Student: What is the target?

Tutor: A CopY/TcrY family copper transport repressor from Bombilactobacillus mellifer.

Target sequence: MTSTSKQISSAEWELMRVVWTLKTASSREIIQAAQQQQAWSASTIKTLLRRLVQKGALQTQKTPHHFVYSPQITEGQAQVDLAENCWQQICDMKKGSILQHLVQQSPLSQTDIHQLQKILTTKLPSAPQSVPCNCLATADHCCIGKETQDD

Student: And this is our starting nanobody: QVQLQESGGGLVQAGGSLRLSCAASERLSRLKAVGWFRQGPGKEREFAAAIYLRLGDTYYADSVKGRFTISRDNDKNTVYLQMNSLKPDDTAVYYCAAQGLKGFGFPHVEEDYDYWGQGTQVTVSS

Predicted starting complex, target first:
């Protein structure tokens, strides 16, 4: 049983970041804030808001004078989802080298580094010697980065 | 493919408590979220509660907030719904559901849940 995964476009994501910052806000407040960062018309922003409500990312409530929008998940959880959605598209065999690259380029505090060291220490005893490719149903034709070359 | 098995349903007097369990066939770390939906007699299925497994954020429908608590046990691959102060209106079939890791998913949106259990009946007598 497979369902289509829900996607949030770049434009929708930028608008969600505005709403998370404002917390609960009217369309006017959202438009004003978004227009400081993007050259979007009010009608474009309202279209994006409607799409985000339809997707369930925002909820509306009517007040006596206007609608207010509020986010339906935390920014932290959405950031984790964004990263994991991208990560799931990468071949398992390549994840180790890519993670090394990201760690080298990312701004990490001393606390972040200590926590990563703890995670790696815990993971090491149960880690396999190598990670198999998972690109195809049959791994015979997997990526060139495998230890053997395939036709 | 994740299989979900609910247990713990039954008959309880109003004001009483029940704990539902949802056992997953995969590690909870391979899921984004686990939620509970319920369908009362003659009603559409509605959101009750969800837990997002990375950060531990919990979400509740207004109708159950303060009375229901969702929790997890990673070692048993199980999510629990503790239901206190039960009312006759809580009578429903309760379904466990889970979101996979791909894409975005929201706690109250049924279509965002990829895997569903068979449901367990909860009946609250007046």
């Amino acid at each position: 049983m497979t369902s289509t995964s829900k996607q949030i476009s770049s434009a929708e994501w930028e608008l969600m970041r505005v709403v998370w910052t404002l917390k609960t806000a009217s369309s006017r407040e959202i438009i004003q804030a978004a227009q400081q960062q993007q050259a979007w018309s009010a009608s474009t922003i309202k279209t994006l808001l409607r799409r985000l409500v339809q997707k369930g990312a925002l909820q509306t409530q009517k007040t006596p004078h206007h609608f207010v929008y509020s986010p339906q998940i935390t920014e932290g959880q959405a950031q984790v989802d964004l990263a994991e959605n991208c990560w799931q598209q990468i071949c398992d065999m390549k994840k180790g080298s890519i993670l090394q690259h990201l760690v080298q380029q990312s701004p990490l505090s001393q606390t972040d580094i200590h926590q990563l060291q703890k995670i790696l220490t815990t993971k090491l005893p149960s880690a396999p010697q190598s990670v198999p490719c998972n690109c195809l149903a049959t791994a015979d034709h997997c990526c060139i980065g495998k230890e053997t070359q395939d036709d | 493919q994740v299989q979900l098995q609910e247990s713990g349903g039954g008959l309880v007097q109003a004001g009483g408590s029940l704990r539902l369990s949802c056992a997953a066939s995969e590690r909870l770390s391979r899921l984004k979220a686990v939620g509970w939906f319920r369908q009362g007699p003659g009603k559409e299925r509605e959101f009750a509660a969800a837990i997002y497994l990375r950060l531990g954020d919990t979400y509740y429908a207004d109708s159950v907030k303060g009375r229901f608590t969702i929790s997890r046990d990673n070692d048993k691959n199980t999510v629990y719904l503790q239901m206190n102060s039960l009312k006759p209106d809580d009578t429903a079939v309760y379904y466990c559901a889970a979101q996979g890791l791909k894409g975005f998913g929201f706690p109250h949106v049924e279509e965002d849940y990829d895997y569903w259990g068979q449901g367990t009946q909860v009946t609250v007598s007046s």

Where is its site?

Tutor: It spans the target's N-terminal stretch through Trp13, Lys55 to Ala57, and Gln72 into the helix carrying Asp81 and Glu84. Numbering is sequential along each chain, without an antibody scheme. All structures and outcomes here are model predictions, untested by experiment.

Student: Would Tyr52→Trp with Tyr59→Phe improve our hit?

Tutor: No, a large predicted setback. In CDR2, Tyr52 rests against target Gln77, while Tyr59 touches target Ile73 and hydrogen-bonds to Thr74's backbone. The variant cannot be placed reliably; added bulk or the missing hydroxyls may be responsible.

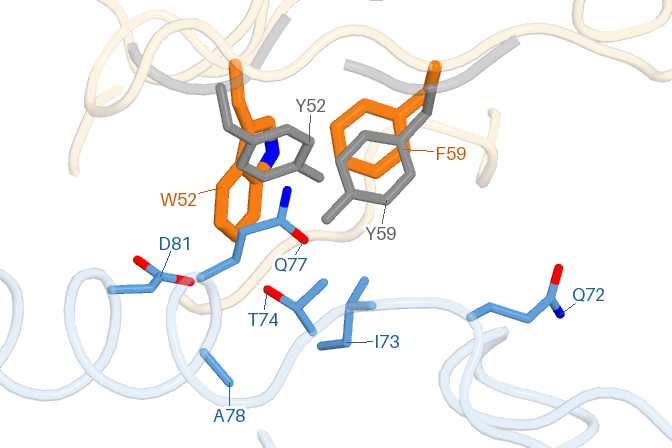
Tyr52→Trp and Tyr59→Phe near target Ile73, Thr74 and Gln77, with old side chains gray, new ones orange and target residues blue. The close-ups each come from a single predicted structure, whose polar contacts are dashed; the text follows the consensus of the predictions, so the two can differ.

Student: Does binding survive Tyr52→Phe, Tyr59→Leu and Tyr115→Ile intact?

Tutor: No, it is predicted to weaken sharply, with no dependable pose. Tyr115 in CDR3 has no steady target contact. Both rounds remove the same CDR2 hydroxyls, suggesting that at least one matters.

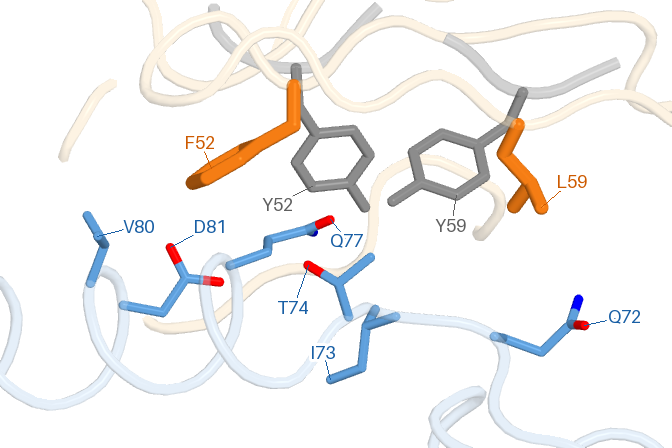
Tyr52→Phe and Tyr59→Leu beside target Ile73, Thr74 and Gln77.

Student: Do Asp57→Gln and Phe104→Asp impair binding?

Tutor: Yes, severely in the model, and placement becomes uncertain. CDR2's Asp57 hydrogen-bonds to target Thr74. CDR3's Phe104 nestles among target Ile8, Trp13, Leu82 and Asp81, where a carboxylate would probably suffer from greasy surroundings and a like charge.

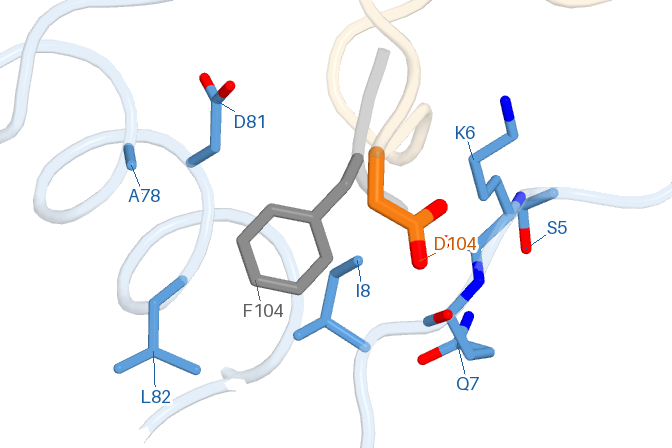
Phe104→Asp overlaid on the earlier pose, near target Ile8, Asp81 and Leu82.

Student: Would Lys102→Arg with His108→Arg improve on the parent sequence?

Tutor: Yes, a predicted improvement, and both CDR3 swaps carry forward. Position 102 only grazes the target either way. His108 touches target Gly56 and Gln72; arginine, a long hydrogen-bond donor, bonds to Gln72. Binder Tyr52 also gains a hydrogen bond to target Asp81, though Gly103 loses one to target Asn85. Neither swap can be credited alone.

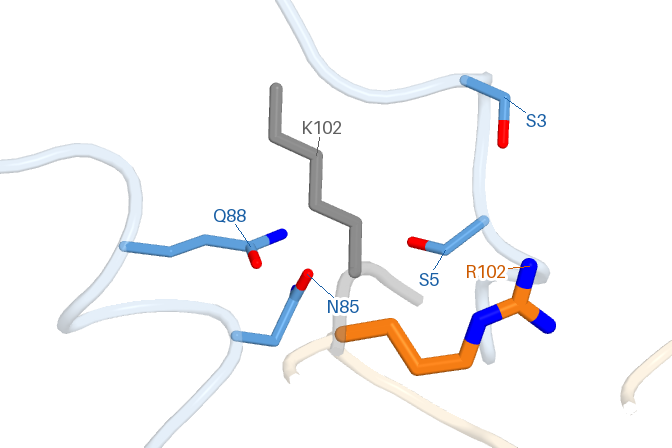
Lys102→Arg near target Ser3, Ser5, Asn85 and Gln88.

Student: Does binding hold up under Leu55→Met, Gly105→Arg and Asp112→Arg?

Tutor: No, predicted binding falls steeply. In CDR2, Met55 only brushes target Val80, which leucine lies against. In CDR3, Arg105 gains a salt bridge to target Asp81, but Arg112 gives up aspartate's bridge to target Lys6. The pose shifts and binder Tyr52 loses its hold, perhaps outweighing the gains.

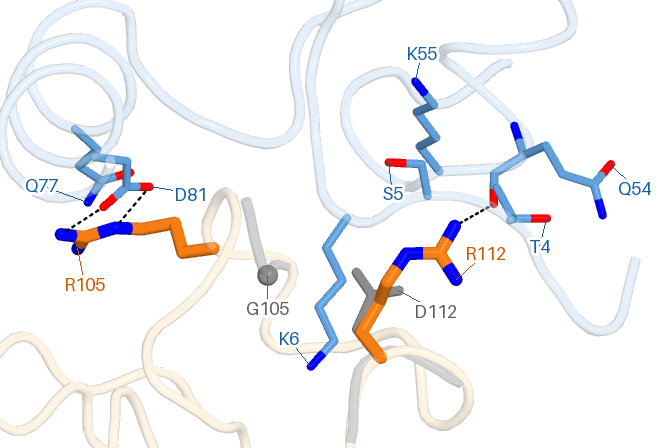
Asp112→Arg and Gly105→Arg near target Lys6, Lys55 and Asp81, with the old binder overlaid on the new pose.

Student: Do Arg54→Asn and Gly103→Lys hurt binding?

Tutor: Yes, the prediction is worse. CDR2's Arg54 lies against target Val80 and salt-bridges Glu84; neutral asparagine instead hydrogen-bonds to target Gln77 and Glu84. CDR3's Lys103 leans on target Ser5, which glycine only skims. Losing the charge pair, plus binder Tyr52's bond to target Asp81, may explain it.

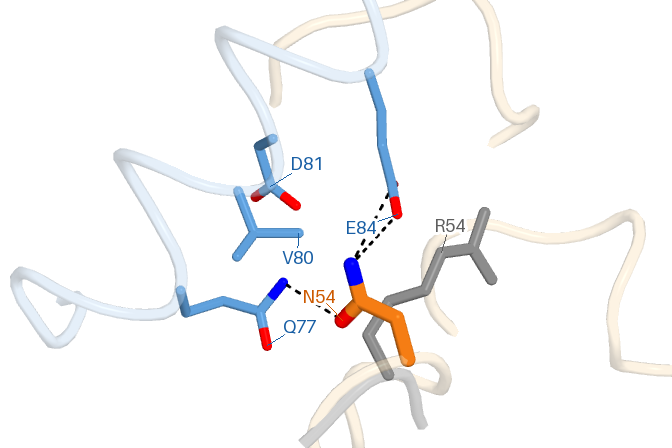
Arg54→Asn beside target Gln77, Val80 and Glu84.

Student: Would Leu55→Phe, Phe104→Leu and Asp112→Glu make a better hit?

Tutor: No, a major computed setback, without a trustworthy pose. Leucine may underfill Phe104's hydrophobic niche, phenylalanine may crowd target Gly76 and Val80, and longer glutamate may misplace the bridge to target Lys6.

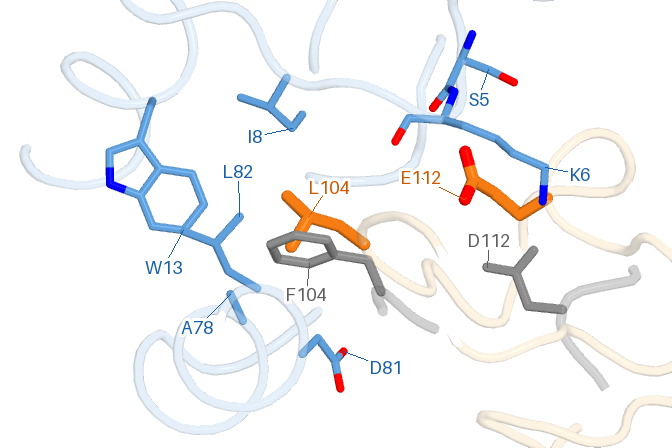
Phe104→Leu and Asp112→Glu near target Lys6, Ile8 and Trp13.

Student: Does binding survive Leu101→Ile, Phe104→Gln and Pro107→Tyr?

Tutor: No, it is expected to weaken greatly, and no reliable pose emerges. CDR3's Leu101 and Pro107 make only glancing contacts. Losing the ring at 104 is again suspect, though proline may also shape the loop.

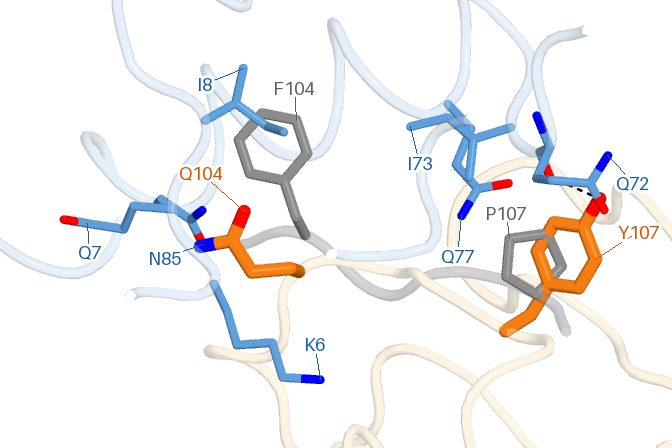
Phe104→Gln and Pro107→Tyr near target Ile8, Gln72 and Gln77.

Student: Is binding impaired by Pro107→Ile with Asp112→Asn?

Tutor: Yes, heavily in the prediction, leaving the pose unresolved. Asparagine lacks the charge that pairs with target Lys6, and isoleucine lacks proline's backbone restraint. Either could matter.

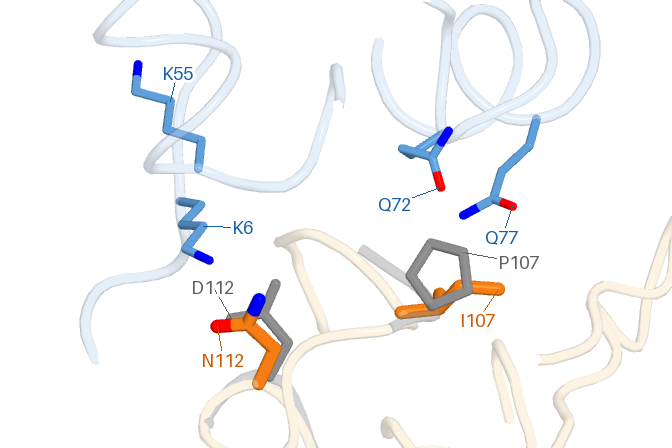
Asp112→Asn and Pro107→Ile overlaid on the earlier pose, near target Lys6, Gln72 and Gln77.

Student: Would Arg30→Asn, Val34→Met and Gly105→Ser improve our hit?

Tutor: Yes, a computed improvement, giving a new parent sequence. Neither CDR1 position touches the target steadily, before or after. Ser105 retains glycine's backbone hydrogen bond to target Gln77 and adds one to Asp81. Serine may steady the loop, although the CDR1 swaps could help indirectly.

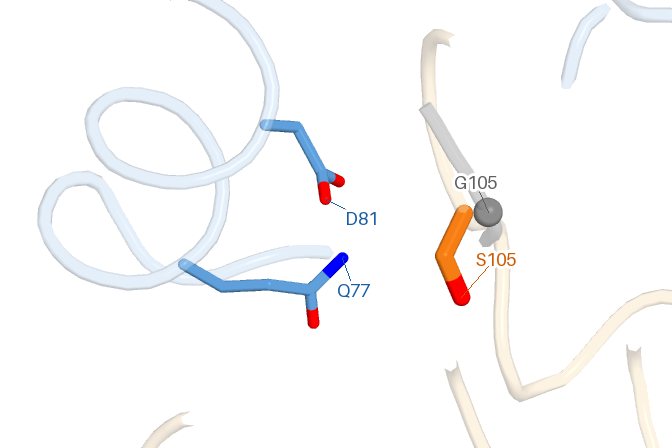
Gly105→Ser beside target Gln77 and Asp81.

Student: Does binding withstand Asp57→Leu, Arg108→Leu and Val109→Glu?

Tutor: No, the model predicts a steep decline and cannot settle on a pose. Leucines cannot supply the side-chain hydrogen bonds from Asp57 to target Thr74 and from Arg108 to target Gln72, a plausible cause. CDR3's Val109 has only marginal contacts.

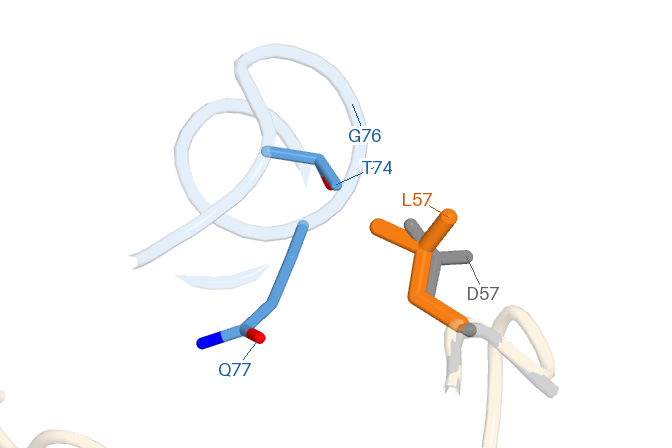
Asp57→Leu overlaid on the earlier pose, near target Thr74, Gly76 and Gln77.

Student: Do Leu55→Met and Phe104→Trp impair binding?

Tutor: No, they improve predicted binding, and both join the parent sequence. Met55 keeps contact with target Val80 but leaves Gly76. Trp104 retains phenylalanine's neighbours and also reaches target Ala78. The larger ring plausibly fills the niche better, though its effect isn't isolated.

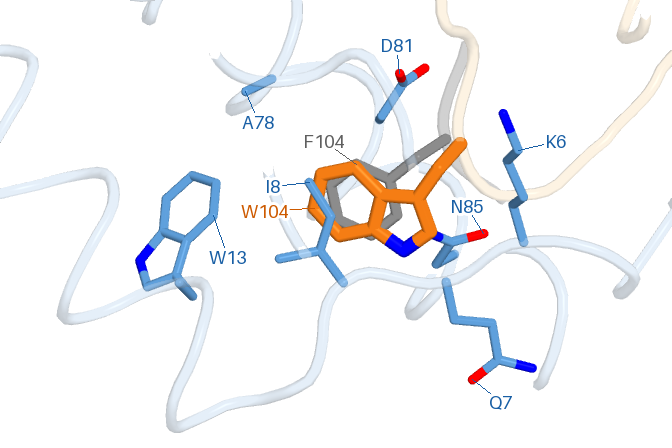
Phe104→Trp among target Ile8, Trp13, Ala78 and Asp81.

Student: Would Arg54→Thr, Tyr59→Asp and Phe106→Tyr be an upgrade?

Tutor: No, a large predicted setback. Thr54 loses the bridge to target Glu84. Asp59 abandons tyrosine's packing and hydrogen bonds around target Thr74 and Gln77. In CDR3, Tyr106 keeps most of phenylalanine's contacts and adds a hydrogen bond to target Lys6's backbone, so the CDR2 losses seem likelier causes.

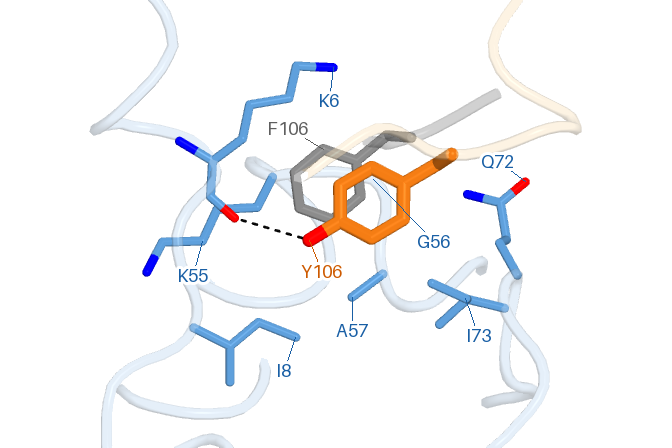
Phe106→Tyr among target Lys6, Lys55, Gly56 and Ile73.

Student: Does binding survive Trp104→Phe, Ser105→Gly and Arg108→His intact?

Tutor: No, these reversions greatly weaken predicted binding. Phe104 no longer reaches target Ala78, and Gly105 loses both backbone hydrogen bonds. His108 still bonds to target Gln72, which points toward 104 and 105 without separating them.

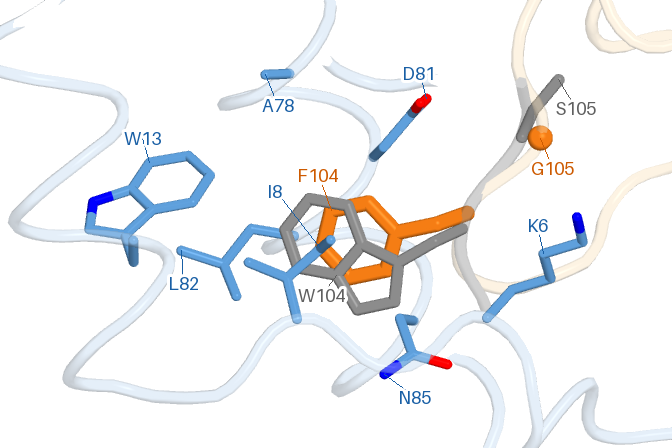
Trp104→Phe and Ser105→Gly near target Trp13, Ala78 and Asp81.

Student: Do Met55→Leu and Leu101→Phe impair binding?

Tutor: Yes, predicted binding is worse. Leu55 regains target Gly76, while Phe101 skims target Glu84 and Gln88 where leucine has no steady contact. Binder Asp57 shifts its packing from target Gln77 to Thr74. These small changes don't clearly explain the decline.

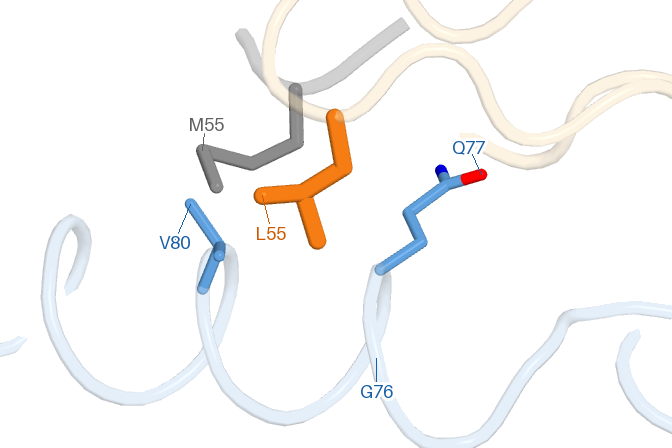
Met55→Leu beside target Gly76, Gln77 and Val80.

Student: Which design comes out best?

Tutor: The one carrying Arg30→Asn, Val34→Met, Leu55→Met, Lys102→Arg, Phe104→Trp, Gly105→Ser and His108→Arg. It is predicted to be far better than the start, with a confidently modelled interface.

Final sequence: QVQLQESGGGLVQAGGSLRLSCAASERLSNLKAMGWFRQGPGKEREFAAAIYLRMGDTYYADSVKGRFTISRDNDKNTVYLQMNSLKPDDTAVYYCAAQGLRGWSFPRVEEDYDYWGQGTQVTVSS

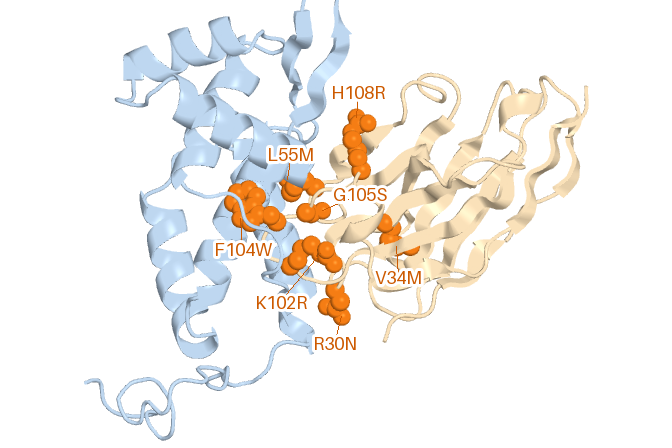
The final complex, with the target pale blue, the binder pale orange and side chains differing from the start as orange spheres.

Student: What does this target want from a binder?

Tutor: The predictions favor a large aromatic at binder position 104, with tryptophan filling the niche by target Ile8, Trp13, Ala78 and Leu82. Beside it, they favor a small residue at 105, whose backbone bonds to target Gln77 and Asp81, and a ring at 106 against target Lys55 to Ala57. Binder Tyr52 and Tyr59 supply both packing and hydrogen bonds, while Met55 covers target Val80.

Around that core, they favor complementary charges: binder Arg54 with target Glu84, Lys32 with target Asp81 and Glu84, and Asp112 with target Lys6. Polar side chains at 57 and 108 serve target Thr74 and Gln72.

They disfavor shrinking 104, replacing the CDR2 tyrosines or Pro107, and removing the charges at 54 or 112. Since every round combines swaps, each single-position preference remains an inference.